Biochemist: The target is a DUF982 domain-containing protein: MYDMKWQAPIVIVLPFPDGPQRIGSVREAADCLMDRWPEPDCSFERDEALRICLEVFEGGASPQQAREAFLAAARAAGYVTTVQPM
The starting antibody Fv, numbered sequentially along each chain, is: VH: EVQLVQSGAEVKKPGSSVKVSCKASGYDFYFDRIHWVRQAPGQGLEWIGYIRIDRGTTKYAQKFQGRVTLTSDKSTSTAYMELSSLRSEDTAVYYCARNFILRRAMDVWGQGTTVTVSS VL: DIQMTQSPSSLSASVGDRVTITCRASEHVYYFLSWYQQKPGKVPKLLIYNIDKLQEGVPSRFSGSGSGTDFTLTISSLQPEDVATYYCQHYYNKVATFGQGTRLEIK

Predicted starting complex, target first:
Amino acid sequence: MYDMKWQAPIVIVLPFPDGPQRIGSVREAADCLMDRWPEPDCSFERDEALRICLEVFEGGASPQQAREAFLAAARAAGYVTTVQPM
Amino acid sequence: EVQLVQSGAEVKKPGSSVKVSCKASGYDFYFDRIHWVRQAPGQGLEWIGYIRIDRGTTKYAQKFQGRVTLTSDKSTSTAYMELSSLRSEDTAVYYCARNFILRRAMDVWGQGTTVTVSS
Amino acid sequence: DIQMTQSPSSLSASVGDRVTITCRASEHVYYFLSWYQQKPGKVPKLLIYNIDKLQEGVPSRFSGSGSGTDFTLTISSLQPEDVATYYCQHYYNKVATFGQGTRLEIK
């Protein structure tokens, strides 16, 4: 399976029990958005990030676009504790 | 093309268990979930739960919590539903269906498995 | 815990009629609503996803609309092959919830 790794991983903090998550690839981001993203924090930004992740696997988007979309979803949900550069 | 093929009909006694299989072909399991839905004779559709075949993660409807177990075999692309402590009201057709994650909708359905619970 | 209520429970209409089936959610939904057709003795078939998006292979006489808590499936010109039970379905927080169904018959 293709991971589509990022040069600079993203660290987010999910509510207990998941806590800190180190997300280093498009695949890991998709898994997080699908399985570990808290309900009710599934939002437009979360769904948009998932859509872009799918587009990366289909060749319609870049891994960097997915990284930025994942950050936006995490930021919108309040899971980013520090500013993260690209 | 995605296809879901289910195991054959079952006749069971009250108090026993049943295990239904659902084999997927042409399936991209990265983003798909297999849902289980039943339909009692003359009744509507009732959601049971889902499983991600590639990860084994599950969710169950509250009504079935404690009686249903969803499992998977990634190597054969097969999902399984086991329902225990069977009662006559569990008599139904049991469907598996693919829920495409971006549509949140069940776009491919298995042919259904009739489970009859009788004394 | 969202409940989906369809109206009417059954209806009869003539070939060529415009048919409308409604689905009401107990809470606000976003765009996570779909419609299914089940012909007698057949498996359910997806018609509409994301409120108003037509599934591949579904005739254009089917359409969906709605927002908030009220959603509608419309058949612009009823055909004989449209005899079926129709279900709405909401998907949210990894839970799918079906409406009770609307049985459609030809007069």

Structural biologist: All structures and effects on binding here are predicted by a model, not measured in a laboratory.

Biochemist: What does L:F32Y do in CDR-L1?

Structural biologist: The design ranks higher and becomes the parent sequence. L:Phe32 makes no steady contact, whereas tyrosine's hydroxyl hydrogen-bonds to target Asp47, which probably explains the gain.

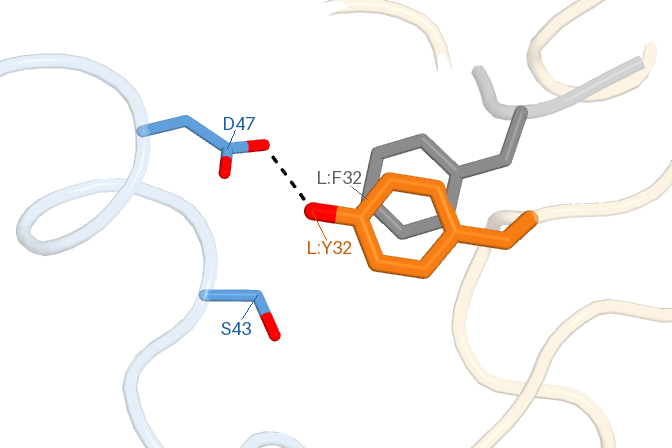
L:F32Y near target Ser43 and Asp47, with the old side chain gray, the new one orange and target residues blue. The close-ups each come from a single predicted structure, whose polar contacts are dashed; the text follows the consensus of the predictions, so the two can differ.

Biochemist: And H:R55S, in CDR-H2?

Structural biologist: It gives a better predicted binder and is carried forward. H:Arg55 forms a salt bridge with target Asp31 but sits near the positive Arg27. Serine hydrogen-bonds to target Asp35 instead, and relieving the repulsion may outweigh the lost bridge.

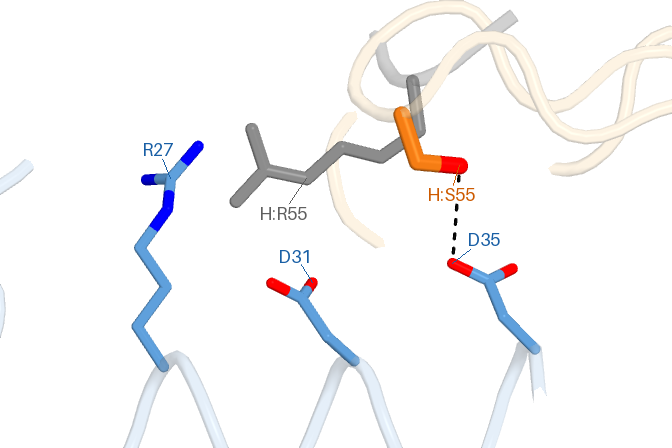
H:R55S with target Arg27, Asp31 and Asp35.

Biochemist: How does H:F31Y fare in CDR-H1?

Structural biologist: It ranks lower. H:Phe31 packs against target Met34, Leu50, Cys53, Leu54 and Phe57, while tyrosine keeps only Leu54. This hydrophobic patch seems to accommodate a hydroxyl poorly.

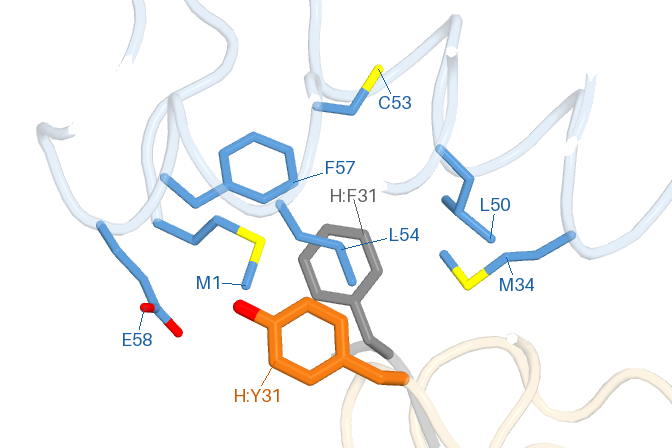
H:F31Y with the target patch around Met34, Leu50, Leu54 and Phe57.

Biochemist: What about H:Y30R next door?

Structural biologist: That makes a poorer predicted binder. H:Tyr30 hydrogen-bonds to target Asp31 and the Arg27 backbone, and lies against Arg27, Ala30, Met34 and Phe57. Arginine trades this for contact with Met1 and a probably repulsive position near Arg27.

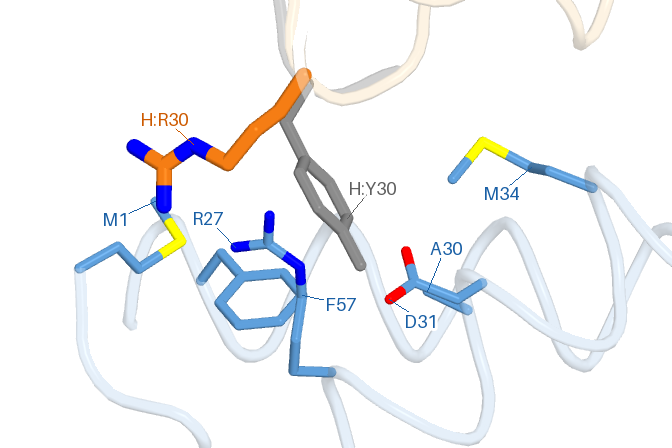
H:Y30R with target Met1, Arg27, Asp31 and Phe57.

Biochemist: Suppose we combine H:Y30F, H:I101P, H:L102A and L:Y91H?

Structural biologist: The combination ranks lower. H:Phe30 retains much of the packing but lacks tyrosine's hydrogen bonds. In CDR-H3, proline gives up H:Ile101's packing on target Met34 and Leu50, and alanine keeps only Arg51 from H:Leu102's contacts with Asp47, Leu50 and Arg51. Light position 91 hardly engages either way. No single mutation can be blamed.

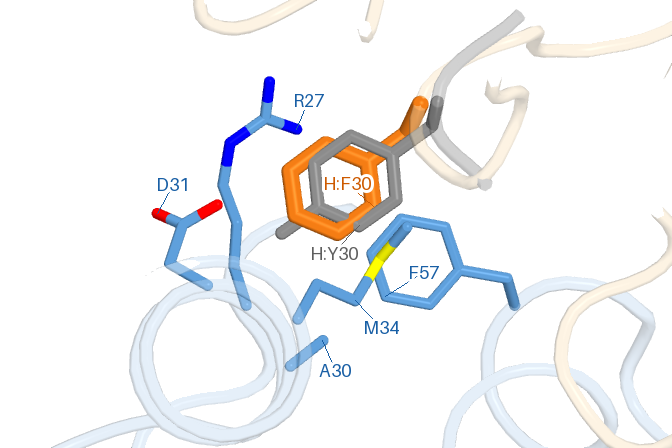
H:Y30F with target Arg27, Ala30, Asp31, Met34 and Phe57.

Biochemist: And H:F31L with H:I101Y?

Structural biologist: This pair also falls below the parent sequence. H:Leu31 loses target Cys53 and Phe57, while H:Tyr101 still meets Met34 and Leu50. Neighboring H:Tyr30 and H:Leu102 lose contacts too, suggesting a disturbed fit around the patch.

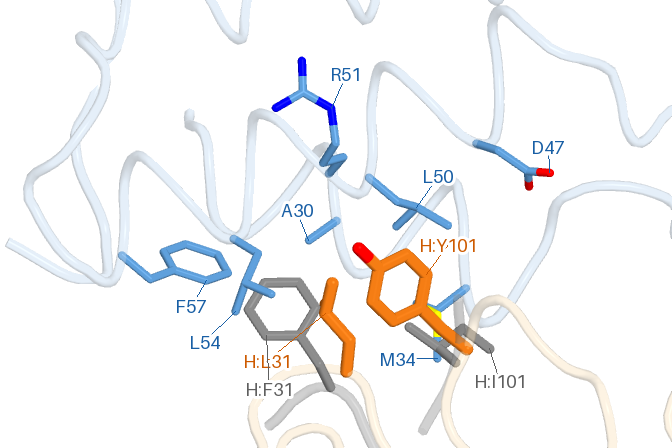
H:F31L and H:I101Y with target Met34, Leu50, Leu54 and Phe57.

Biochemist: What comes of H:I101V with L:V95R?

Structural biologist: A better predicted binder, so both are kept. The smaller valine preserves packing on target Met34 and Leu50, and light position 95 has no steady contact before or after. Elsewhere, H:Lys59 gains a salt bridge to target Glu39, and L:Tyr32 and L:Tyr92 engage Cys42. The benefit may be indirect, and neither mutation is isolated.

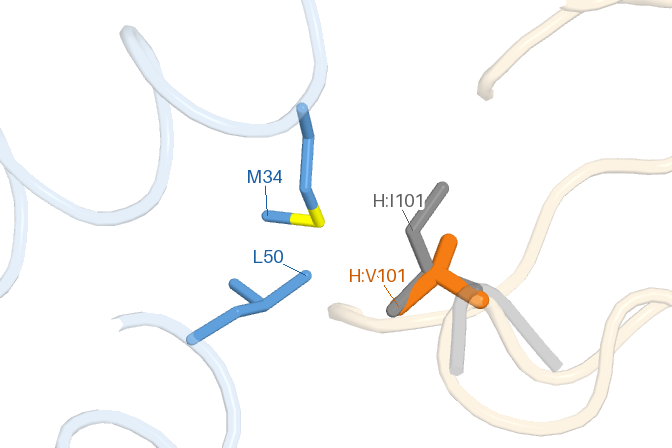
H:I101V with target Met34 and Leu50.

Biochemist: How about H:R33K, H:R52N, L:Y92F and L:N93H?

Structural biologist: The design ranks far lower, with no reliable pose. In the parent sequence, H:Arg52 bridges target Asp31 and Asp35, H:Arg33 bonds to Asp41 and the Met34 backbone, and L:Tyr92 and L:Asn93 rest on the Glu39–Cys42 loop. Losing the arginines' hold on this acidic surface is a plausible, unproven cause.

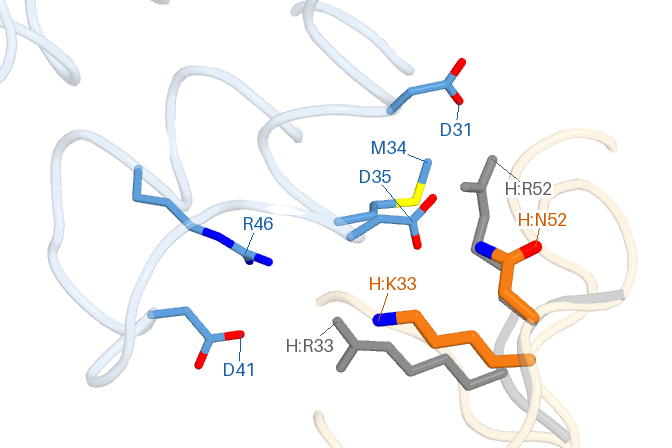
H:R52N and H:R33K, overlaid on the parent sequence's pose, with target Asp31, Met34, Asp35 and Asp41.

Biochemist: What does H:I53E do in CDR-H2?

Structural biologist: It yields a much poorer predicted binder. Neither side chain steadily touches the target, so direct contacts don't explain it. H:Phe31 loses target Leu50 and H:Lys59 loses Glu39, so perhaps the isoleucine supports the loops' shape.

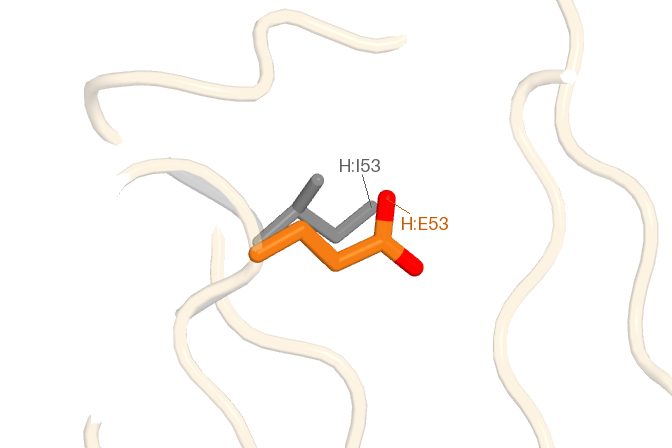
H:I53E, with no target residue close enough to draw.

Biochemist: And H:D32Y, H:D54E, L:Y31K and L:Q55E together?

Structural biologist: They rank higher and give the new parent sequence. H:Glu54 keeps aspartate's salt bridge to target Arg27 without its closeness to the negative Asp31, which may help. L:Lys31 loses tyrosine's hydrogen bond to target Asp47, while heavy position 32 and light position 55 still make no steady contact. The credit belongs to the set.

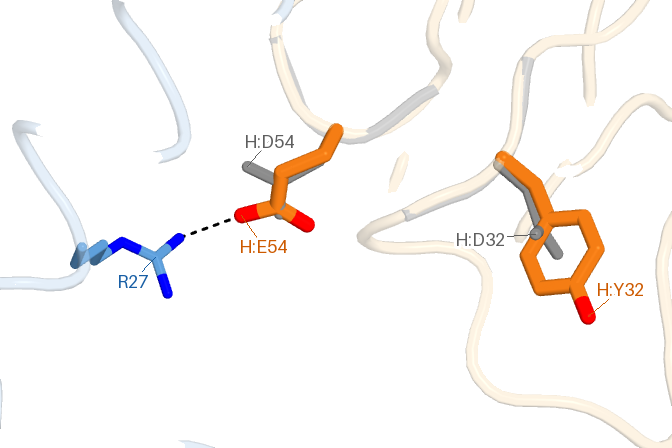
H:D54E and H:D32Y with target Arg27.

Biochemist: What happens with H:F31M?

Structural biologist: It ranks about the same, so H:Phe31 stays. Methionine misses target Phe57 but still covers Met34, Leu50 and Leu54. A flexible nonpolar side chain can apparently stand in for the ring.

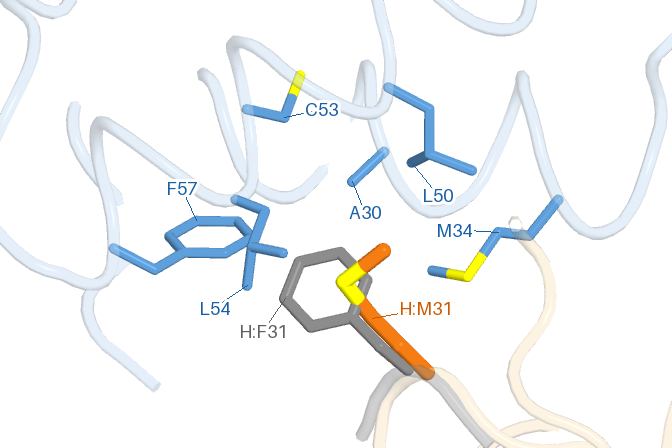
H:F31M with target Met34, Leu50, Leu54 and Phe57.

Biochemist: And H:V101F, in CDR-H3?

Structural biologist: That ranks far lower and cannot be placed confidently. The ring may crowd the spot where valine meets target Met34 and Leu50. Tyrosine kept those contacts in an earlier, lower-ranking design, though, so size alone is an uncertain explanation.

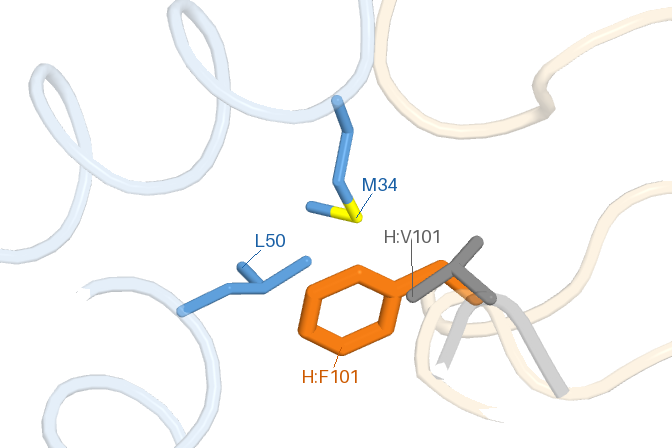
H:V101F, overlaid on the parent sequence's pose, with target Met34 and Leu50.

Biochemist: What does H:F31Y do in this parent sequence?

Structural biologist: Here it makes a much poorer predicted binder, without a dependable pose. Phenylalanine sits against target Met34, Leu50, Leu54 and Phe57, and the result again suggests that a hydroxyl is unwelcome there.

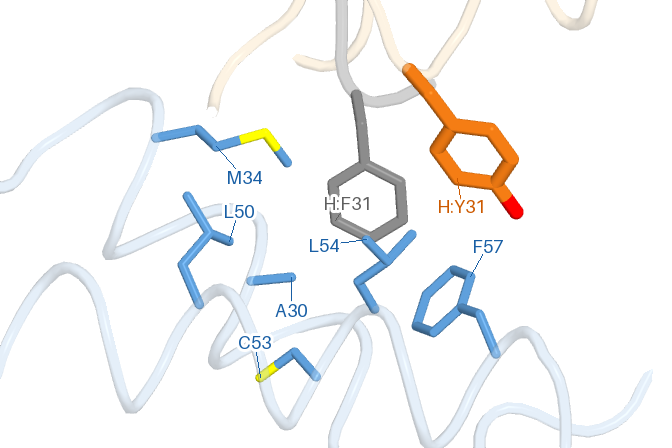
H:F31Y, overlaid on the parent sequence's pose, with target Met34, Leu50, Leu54 and Phe57.

Biochemist: How does H:L102F compare?

Structural biologist: It ranks much lower, and its placement is uncertain. H:Leu102 fits against target Asp47, Leu50 and Arg51, a helical surface that may not accept a broad, rigid ring.

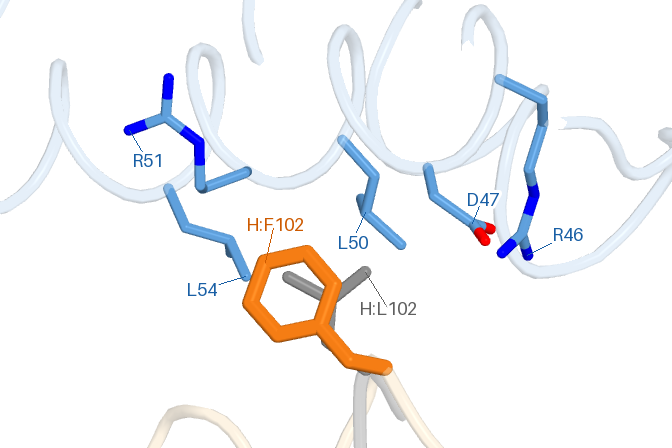
H:L102F with target Asp47, Leu50 and Arg51.

Biochemist: What about H:E54S, H:S55T, H:F100G and H:R104K?

Structural biologist: The result is a far poorer predicted binder with no trustworthy pose. The mutations remove H:Glu54's partnership with target Arg27 and H:Phe100's packing on Leu54. They also alter H:Ser55, which bonds to target Asp35, and H:Arg104, which bonds to Asp47 and the Asp41 backbone. Their effects cannot be separated.

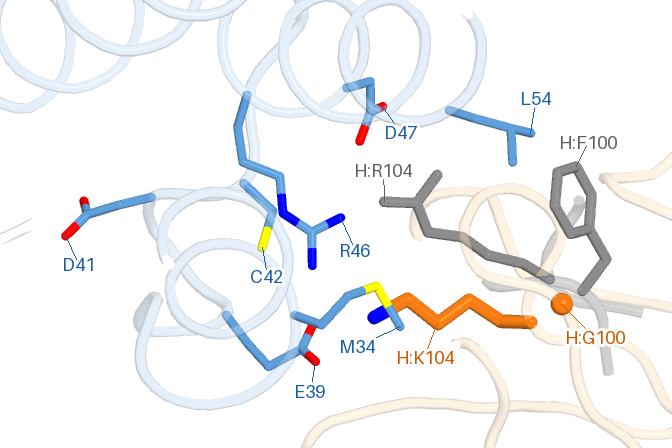
H:R104K and H:F100G with target Asp41, Cys42, Asp47 and Leu54.

Biochemist: And H:D28I, H:R33S, H:F100N and H:L102I?

Structural biologist: This design ranks far below the parent sequence. H:Ser33 loses arginine's bond to the target Met34 backbone, and H:Asn100 loses the packing on Leu54. H:Ile102 keeps target Leu50 but trades Asp47 and Arg51 for Leu54, while heavy position 28 remains unengaged. The losses probably add up.

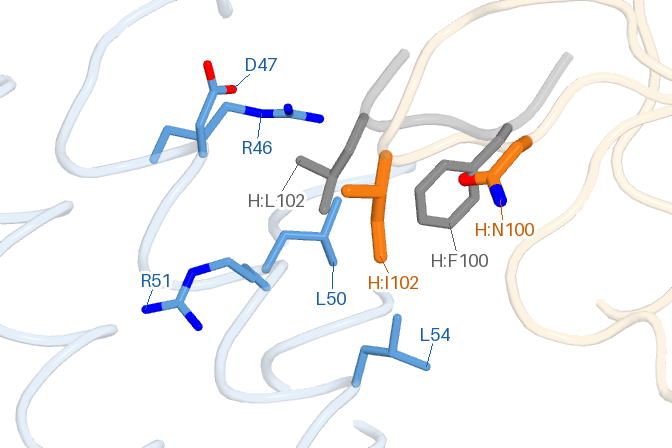
H:L102I and H:F100N with target Asp47, Leu50, Arg51 and Leu54.

Biochemist: What follows from H:K59Q, H:L102Y, H:R104K and L:Y32H?

Structural biologist: A much lower rank, and no convincing pose. Glutamine lacks H:Lys59's charge for target Glu39, and the other mutations all replace residues touching Asp47. A ring at heavy position 102 was already costly alone, but any of these could contribute.

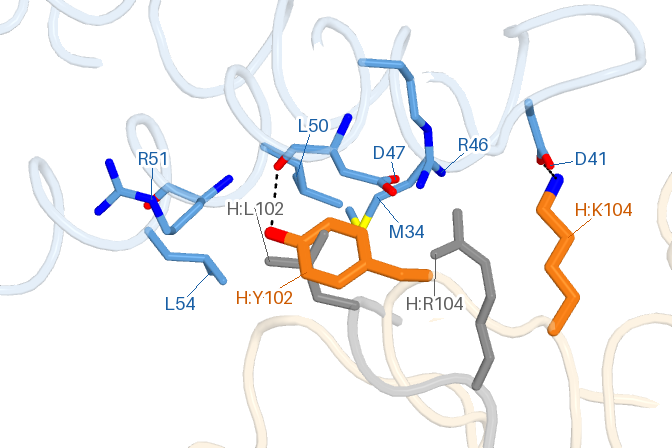
H:L102Y and H:R104K with target Asp41, Asp47, Leu50 and Arg51.

Biochemist: Which design ranks highest overall?

Structural biologist: The one carrying H:D32Y, H:D54E, H:R55S, H:I101V, L:Y31K, L:F32Y, L:Q55E and L:V95R. It ranks far above the start, with a confidently predicted interface.

Its sequence is: VH: EVQLVQSGAEVKKPGSSVKVSCKASGYDFYFYRIHWVRQAPGQGLEWIGYIRIESGTTKYAQKFQGRVTLTSDKSTSTAYMELSSLRSEDTAVYYCARNFVLRRAMDVWGQGTTVTVSS VL: DIQMTQSPSSLSASVGDRVTITCRASEHVYKYLSWYQQKPGKVPKLLIYNIDKLEEGVPSRFSGSGSGTDFTLTISSLQPEDVATYYCQHYYNKRATFGQGTRLEIK

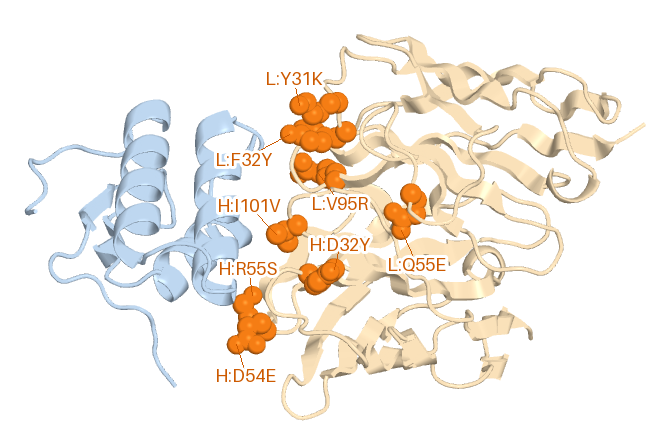
The final complex, with the target pale blue, the binder pale orange and side chains differing from the start as orange spheres.

Biochemist: So what does this target want from a binder?

Structural biologist: The predictions favor nonpolar cover for target Met34, Leu50, Leu54 and Phe57, supplied by H:Phe31 (or methionine), H:Phe100, H:Val101 and H:Leu102. At the edges, H:Tyr30 and L:Tyr32 combine packing with hydrogen bonds to target Asp31 and Asp47.

They also favor matched charges around that patch: H:Arg52 for target Asp31 and Asp35, H:Arg104 for Asp47, H:Lys59 and L:Arg95 for Glu39, and H:Glu54 for Arg27. H:Arg33 and the small H:Ser55 add hydrogen bonds. Most of these polar roles rest on modelled contacts and combined mutations, so they are less certain.

On the heavy chain, the predictions argue against arginine at 30 or 55 near target Arg27, tyrosine at 31, aromatic rings at 101 or 102, and glutamate in place of H:Ile53.